The target was a transaldolase from Actinomycetes, possibly a single domain of the enzyme. The site was a mostly helical surface with both nonpolar and charged side chains, and the binder was a 90-residue minibinder.

Target sequence: MGTLVRLPTRPPGPLPGAAADVTLWLDCRRTLPEAVARSRAEAAQTVRDVLPPAAEGAPAGHLTANGTVVAGPVHGPAEFRRLLRGLLSEASAAPAPAPGPQGRPVAVAVEYSIPAVDALVNAGLDRIGGCEAKAMRFRAGVAGAHLLYDMLRRELRSPGWAHASARGIPAPYLLWSTAPCAGPDRGAEYAEQCLFPGTAVALTPAALRTFVERRAVTGPTALDLVEARRVVGILDWFGIRLDTLVGAQAPTTG

Starting binder: SSVKDLEEIVAILAELLAAAKAAKAAGDKKAMKRVKKRFKKLILRKFNKLFPKSGDEIDKLFSSPDDLVSFIRFLHEFMTKLYKKAKKKQ

This is the structural model for those sequences.
């Protein structure tokens, strides 16, 4: 016999039934303030949450419109593993799960920025040059997403997270950020490649419109560790360490 | 991929590399065109997530005989290393 608790009904979205376990978020972090309300209203039947524009001087860590805590961003396996261990440590130390807006526990969304990873790796490949390096542009971001999704699934099976779950602490989940990539609407293409069950995808208002209009989604993204590890191996051949990738730092010139 | 799949890919790449080198050395444009066609087919079949999926985009990656030989050699060397690593674990 299932629970007596009635689960909320999700509004219809553009994803087919097989991919319905993927949620869409609206990313308004770079949306002009006067356009935010309109963008939210236009997307209201499609998205579950909104990343609002950053408050001036806001500290690290973000809240969505619905009060979800967004951690990160992370850029690769090493950062993600460290973050997950920190979340478990905090959950183990707390006497009760942190409440959400309705008094219920709210899961932490861990942001992985697909375009930020590609920008970092593409810059390295461009410094190397040649047709082999050029062919590898725009491969790292999605490959990293496959690696992180697998890592999360394995981490959530650990005894530590099993114990946290028994205490009512909701499991963290991945949030695939598809911005900034402000040139062509590559955001929709990123979203189409990262529809892993139980994860969320954040799209700007323009990328969301493109994503919906393309109607390219036929189902959830199948995990492909063989291809992801091939990308890692080729990048390693070029001296680019995807597994320990960290956010961009401006070069210091003397 | 299984060790068997890696072995097959390595063998195909070795054959293509030898054919590309021979075609380049002989100045044989027809043979070079056949090697390029086979290599594009391999890319689209076995490496479709790594490289552009259209024939036109693939053609831009190795538009000269030197680029084609270089690209085939690169993949052959990489896949050979991967095969040897996988066989060692077996």
């Amino acid at each position: 016999m299932g629970t007596l608790v009635r689960l909320p009904t999700r509004p219809p979205g553009p994803l087919p039934g097989a991919a319905a376990d993927v949620t869409l978020w609206l990313d308004c972090r770079r949306t002009l303030p006067e356009a935010v309300a309109r963008s939210r209203a236009e997307a209201a039947q499609t998205v579950r949450d909104v990343l609002p524009p950053a408050a001036e001087g806001a500290p690290a860590g973000h809240l969505t419109a619905n009060g979800t805590v967004v951690a990160g961003p992370v850029h690769g396996p090493a950062e993600f593993r460290r973050l997950l261990r920190g979340l478990l440590s905090e959950a183990s130390a707390a006497p009760a799960p942190a409440p959400g807006p309705q008094g219920r526990p709210v899961a932490v969304a861990v942001e992985y920025s697909i375009p930020a990873v590609d920008a970092l790796v593409n810059a390295g490949l461009d410094r190397i040059g040649g047709c082999e390096a050029k062919a590898m542009r725009f491969r790292a971001g999605v490959a990293g997403a496959h690696l992180l999704y697998d890592m999360l699934r394995r981490e959530l099976r650990s005894p530590g997270w099993a114990h946290a779950s028994a205490r009512g602490i909701p499991a963290p989940y991945l949030l695939w950020s598809t911005a900034p990539c402000a040139g062509p609407d590559r955001g929709a293409e990123y979203a189409e490649q990262c529809l892993f069950p139980g994860t969320a995808v954040a799209l700007t208002p323009a990328a969301l419109r493109t994503f919906v209009e393309r109607r390219a989604v036929t189902g959830p993204t199948a995990l492909d560790l063989v291809e992801a590890r091939r990308v890692v191996g080729i990048l390693d051949w070029f001296g680019i360490r995807l597994d320990t990738l960290v956010g961009a730092q401006a070069p210091t010139t003397g | 991929s299984s060790v068997k799949d890696l072995e097959e890919i390595v063998a195909i790449l070795a054959e293509l590399l030898a054919a590309a080198k021979a075609a380049k050395a002989a100045g044989d444009k027809k043979a070079m065109k056949r090697v390029k066609k086979r290599f594009k087919k391999l890319i689209l079949r076995k490496f479709n997530k790594l490289f552009p999926k259209s024939g036109d985009e693939i053609d831009k990656l190795f538009s000269s005989p030197d680029d084609l030989v270089s690209f085939i050699r690169f993949l052959h060397e990489f896949m050979t290393k991967l095969y040897k690593k996988a066989k060692k674990k077996q």

On the target, the site comprised C131, E132, K134, A135, M136 and R139 in one helical stretch, E227, R230, V231, I234, W237 and F238 in another, and D224 in a loop. Each mutant was made from, and compared with, the best design so far, called the parent. All structures and changes in binding were computed, and none was measured.

The first mutant carried L82->E in helix 4 of the starting binder, which could not be placed reliably on the target, leaving the leucine's contacts unknown. Predicted recognition of the target was greatly improved, and this mutant became the parent. E82 made no steady target contact in this model, so its contacts did not explain the gain.

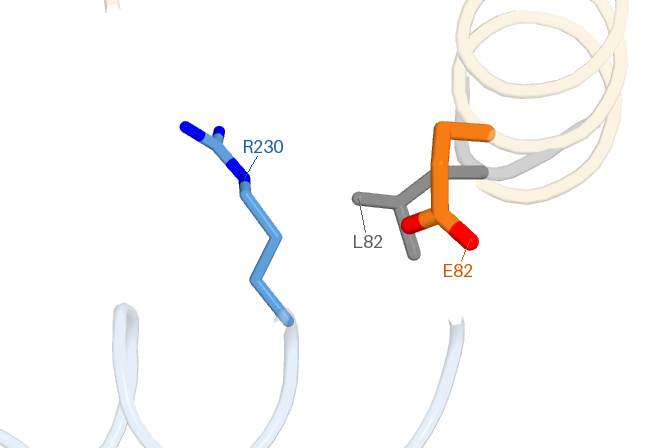
Binder L82->E near target R230, with the old side chain in gray, the new one in orange and the target in blue. Each close-up shows one of several predicted models, with close polar atoms joined by dashes; the text follows the consensus of the predictions, so the two can differ.

The next mutant combined E15->A in helix 1, F62->L in a loop and E77->K in helix 4. Of the old residues, only E77 had a steady partner, target W237. The modelled grip tightened greatly, and all three substitutions were carried forward. A15 made no lasting contact, L62 grazed target C131, and K77 still lay against W237. Binder P52, K53 and L61 now met target R139, A135 and C131 respectively, while binder L50 left target R230. The binder may have seated itself better, but no single substitution could be credited.

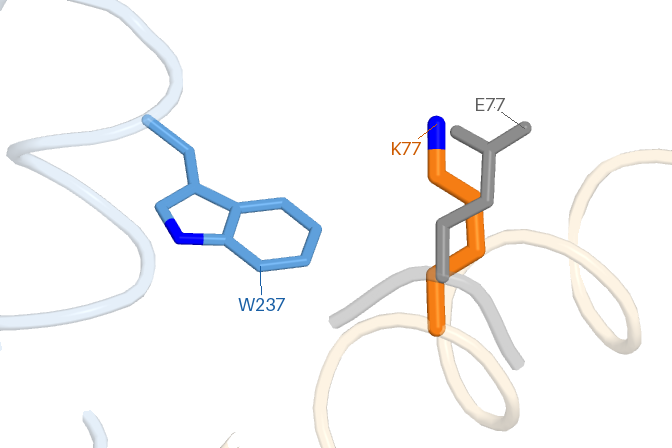
Binder E77->K beside target W237.

L6->Y in helix 1 came with D67->N and E82->D in helix 4. In the parent, L6 brushed target R230, D67 rested on target C131, and E82 by now formed a salt bridge with R230. Computed against the parent, the outcome was strongly negative for binding, and the mutant had no dependable placement. The shorter aspartate may have failed to reach R230, though either of the other substitutions could have been responsible.

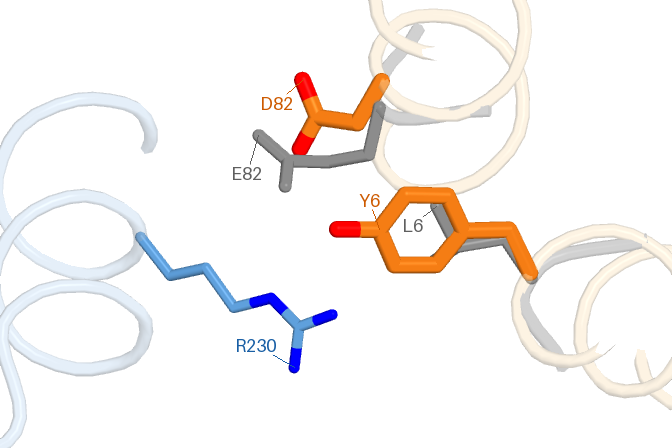
Binder E82->D and L6->Y near target R230, with the mutant laid onto the parent's pose.

K53->L replaced a loop lysine that lay against target A135. Carrying it, the binder was predicted to bind better than the parent, and the substitution was kept. L53 only skimmed A135, so closer packing did not account for the gain. Removing a positive charge near target K134 may have helped.

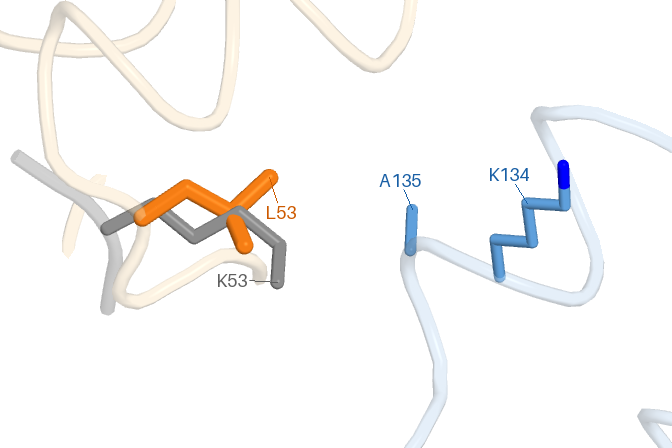
Binder K53->L with target K134 and A135.

Next door, P52->E changed a loop proline that rested on target R139. In this mutant, predicted recognition was far poorer than in the parent. Yet E52 kept that packing and added a salt bridge to R139. Binder L50 gained target R230 and V231, binder F78 gained target G233, and binder L62 lost target C131. Proline restricts the backbone, and the loop shape it held may have been worth more than a charge pair.

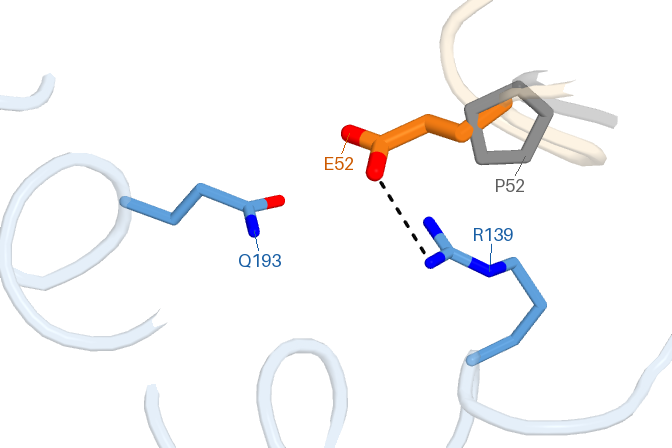
Binder P52->E with target R139 and Q193.

L62->F restored the starting residue at a loop position where leucine touched target C131. The predicted grip loosened. F62 also lay against C131, and binder L50 picked up target R230 and V231, so the contacts offered no clear cause. The smaller, aliphatic leucine perhaps fitted this spot more easily than a rigid ring.

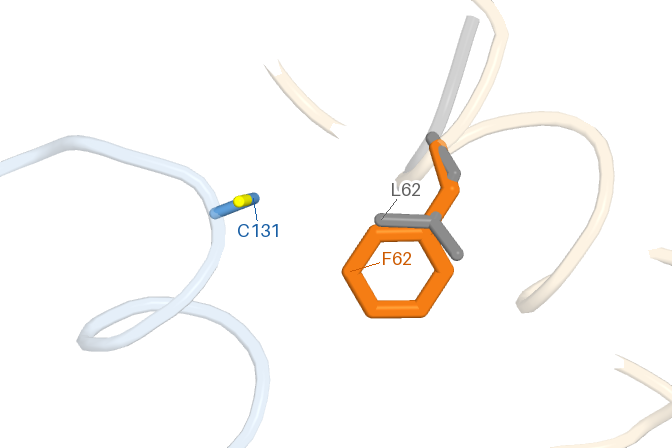
Binder L62->F beside target C131.

L50->F enlarged a loop leucine that sat against target I234 and made a backbone hydrogen bond to target R139. Relative to the parent, the computed effect on binding was strongly negative. F50 kept both contacts and reached target M136, but binder K49 lost its packing against target E227, as did binder L62 against target C131. The ring may have been accommodated only by displacing other parts of the binder.

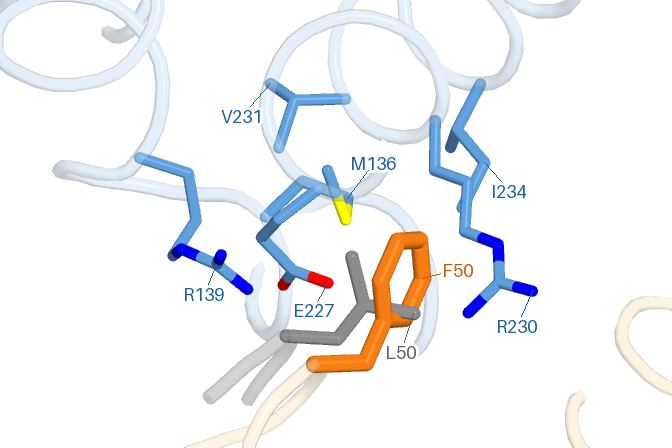
Binder L50->F among target M136, R139, E227, R230, V231 and I234.

K49->T altered a loop lysine that formed a salt bridge with target D224, leaned on target E227 and made a backbone hydrogen bond to target R139. With threonine there, the binder was expected to bind much like the parent, which was retained. T49 kept the backbone bond and the packing, and traded the salt bridge for a hydrogen bond to E227. Binder F74 and F78 also gained target F238 and G233 respectively. The salt bridge therefore seemed replaceable.

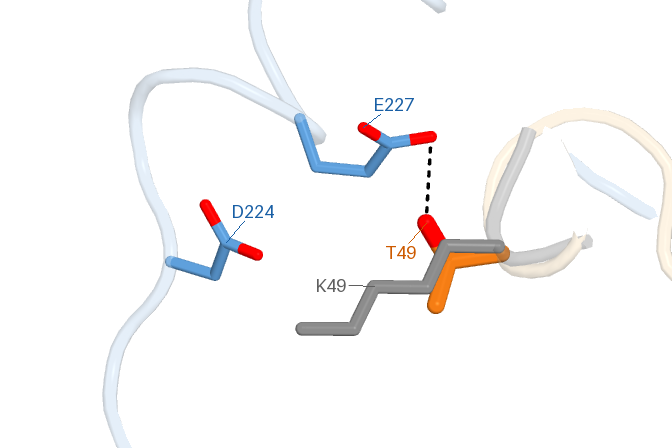
Binder K49->T with target D224 and E227.

F71->M replaced a helix 4 ring nestled against target C131, E132 and A135. Modelled recognition of the target was poorer than in the parent. M71 touched the same residues, while binder F74 gained target F238 and binder L62 lost C131. A flexible methionine probably filled this space less snugly than the flat phenyl ring.

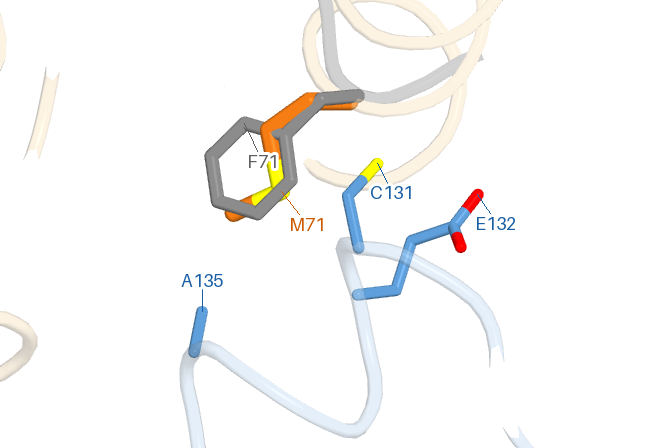
Binder F71->M against target C131, E132 and A135.

F71->Y added a hydroxyl to that same ring, in its place against target C131, E132 and A135. The computed grip loosened sharply, and no trustworthy bound arrangement emerged. The hydroxyl may have lacked room or a hydrogen-bonding partner. Together with the methionine result, this suggested a preference for both the shape and the nonpolar character of phenylalanine.

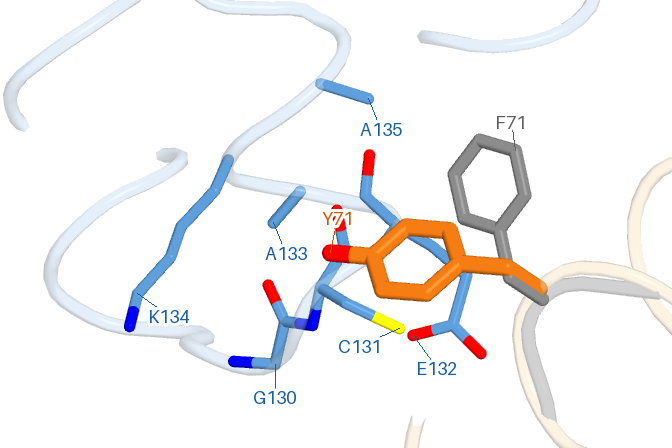
Binder F71->Y laid onto the parent's pose, with target residues G130 through A135.

Another mutant joined K49->H and L50->Q in the loop with L61->E in helix 3. In the parent, K49 engaged target D224 and E227, L50 touched target I234, both made backbone hydrogen bonds to target R139, and L61 covered target C131, K134 and A135. The computed outcome was heavily unfavorable for binding, and the binder could no longer be positioned with confidence. Making two interface leucines polar plausibly removed hydrophobic packing, although the three effects could not be separated.

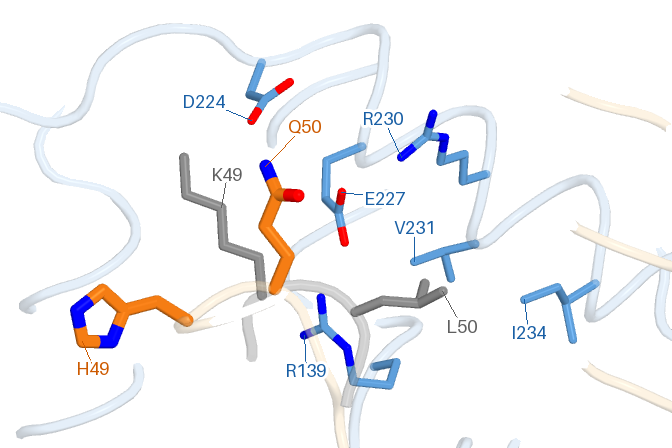
Binder L50->Q and K49->H laid onto the parent's pose, with target R139, D224, E227, R230, V231 and I234.

S54->N and L62->F, both at loop positions, were combined with E82->L in helix 4. S54 had no steady partner, L62 touched target C131, and E82 was salt-bridged to target R230. Carrying these, the binder was predicted to bind far worse than the parent. N54 and F62 made no lasting contact, and L82 lay against R230 with no charge to pair. Binder L50 gained target R230 and V231, and binder F74 exchanged target W237 for F238. Since L62->F alone had cost less, the missing salt bridge was a likely contributor, consistent with the earlier gain from L82->E, but N54 could not be excluded.

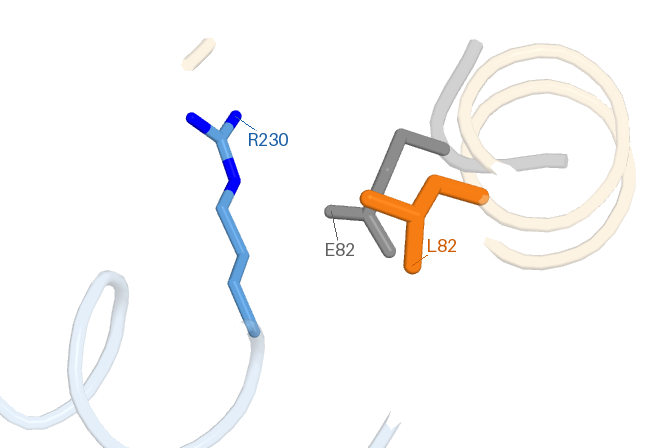
Binder E82->L beside target R230.

L50->K put a charge in place of the loop leucine that contacted target I234 and made a backbone hydrogen bond to target R139. Predicted recognition was much poorer than in the parent, with no reliable placement on the target. Lysine probably suited the nonpolar surface of I234 badly, and target R139 and R230 may have repelled it. Taken with L50->F, this pointed to a need for a nonpolar side chain of moderate size.

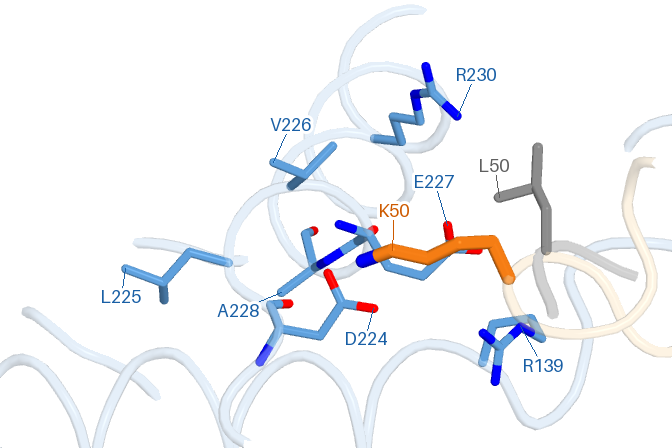
Binder L50->K laid onto the parent's pose, with target R139, D224 through A228, and R230.

K41->A trimmed a helix 2 lysine that had no steady contact with the target. The modelled grip neither tightened nor loosened appreciably, and the parent stayed. A41 also lacked a partner, as expected of a position away from the interface. Binder F74 and F78 gained target F238 and G233 respectively, without evident benefit.

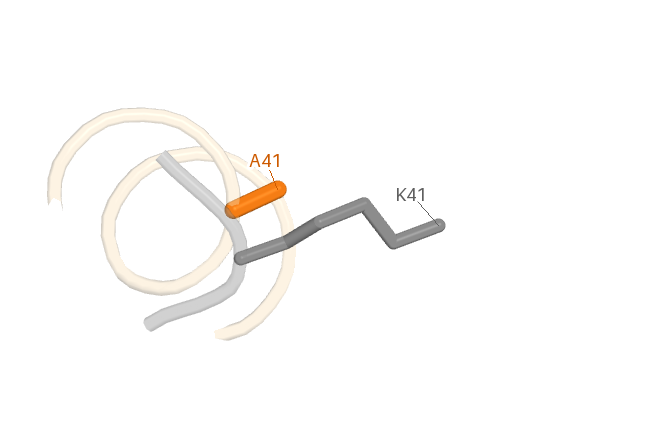
Binder K41->A, with no target residue close enough to be drawn.

The best design overall was the K53->L mutant, which also carried L82->E, E15->A, F62->L and E77->K. It was predicted to bind far better than the start, and its interface was modelled with confidence.

Final binder: SSVKDLEEIVAILAALLAAAKAAKAAGDKKAMKRVKKRFKKLILRKFNKLFPLSGDEIDKLLSSPDDLVSFIRFLHKFMTKEYKKAKKKQ

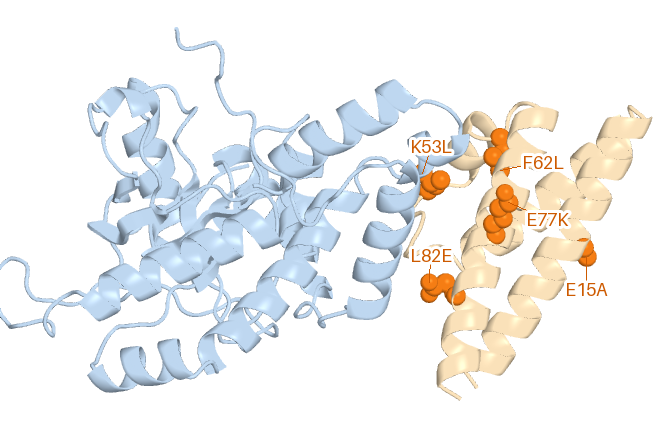
The whole final complex, with the target in pale blue, the binder in pale orange and the side chains that differ from the start as orange spheres.

The predictions favored a closely fitted nonpolar interface supported by polar contacts. Around target C131 and A135, they preferred phenylalanine at binder position 71 and leucine at 53 and 62, alongside L61, which was changed only in combination. In the binder's loop, they favored leucine at 50 against target I234 and proline at 52 against target R139, with backbone hydrogen bonds from 49 and 50 to that arginine. Position 49 accepted lysine or threonine. In helix 4, they favored glutamate at 82, opposite target R230.

Other contacts were never tested singly. Binder F74 and F78 covered target I234 and W237, binder K77 also lay on W237, and binder F51 met target A135 and M136. Binder D67 touched target C131, and binder S70 hydrogen-bonded to target E132.

The predictions argued against a ring or a positive charge at binder position 50, glutamate at 52, phenylalanine at 62, and methionine or tyrosine at 71. They also argued against choosing substitutions for added contacts alone, since even a new salt bridge to target R139 came with a large loss in predicted binding.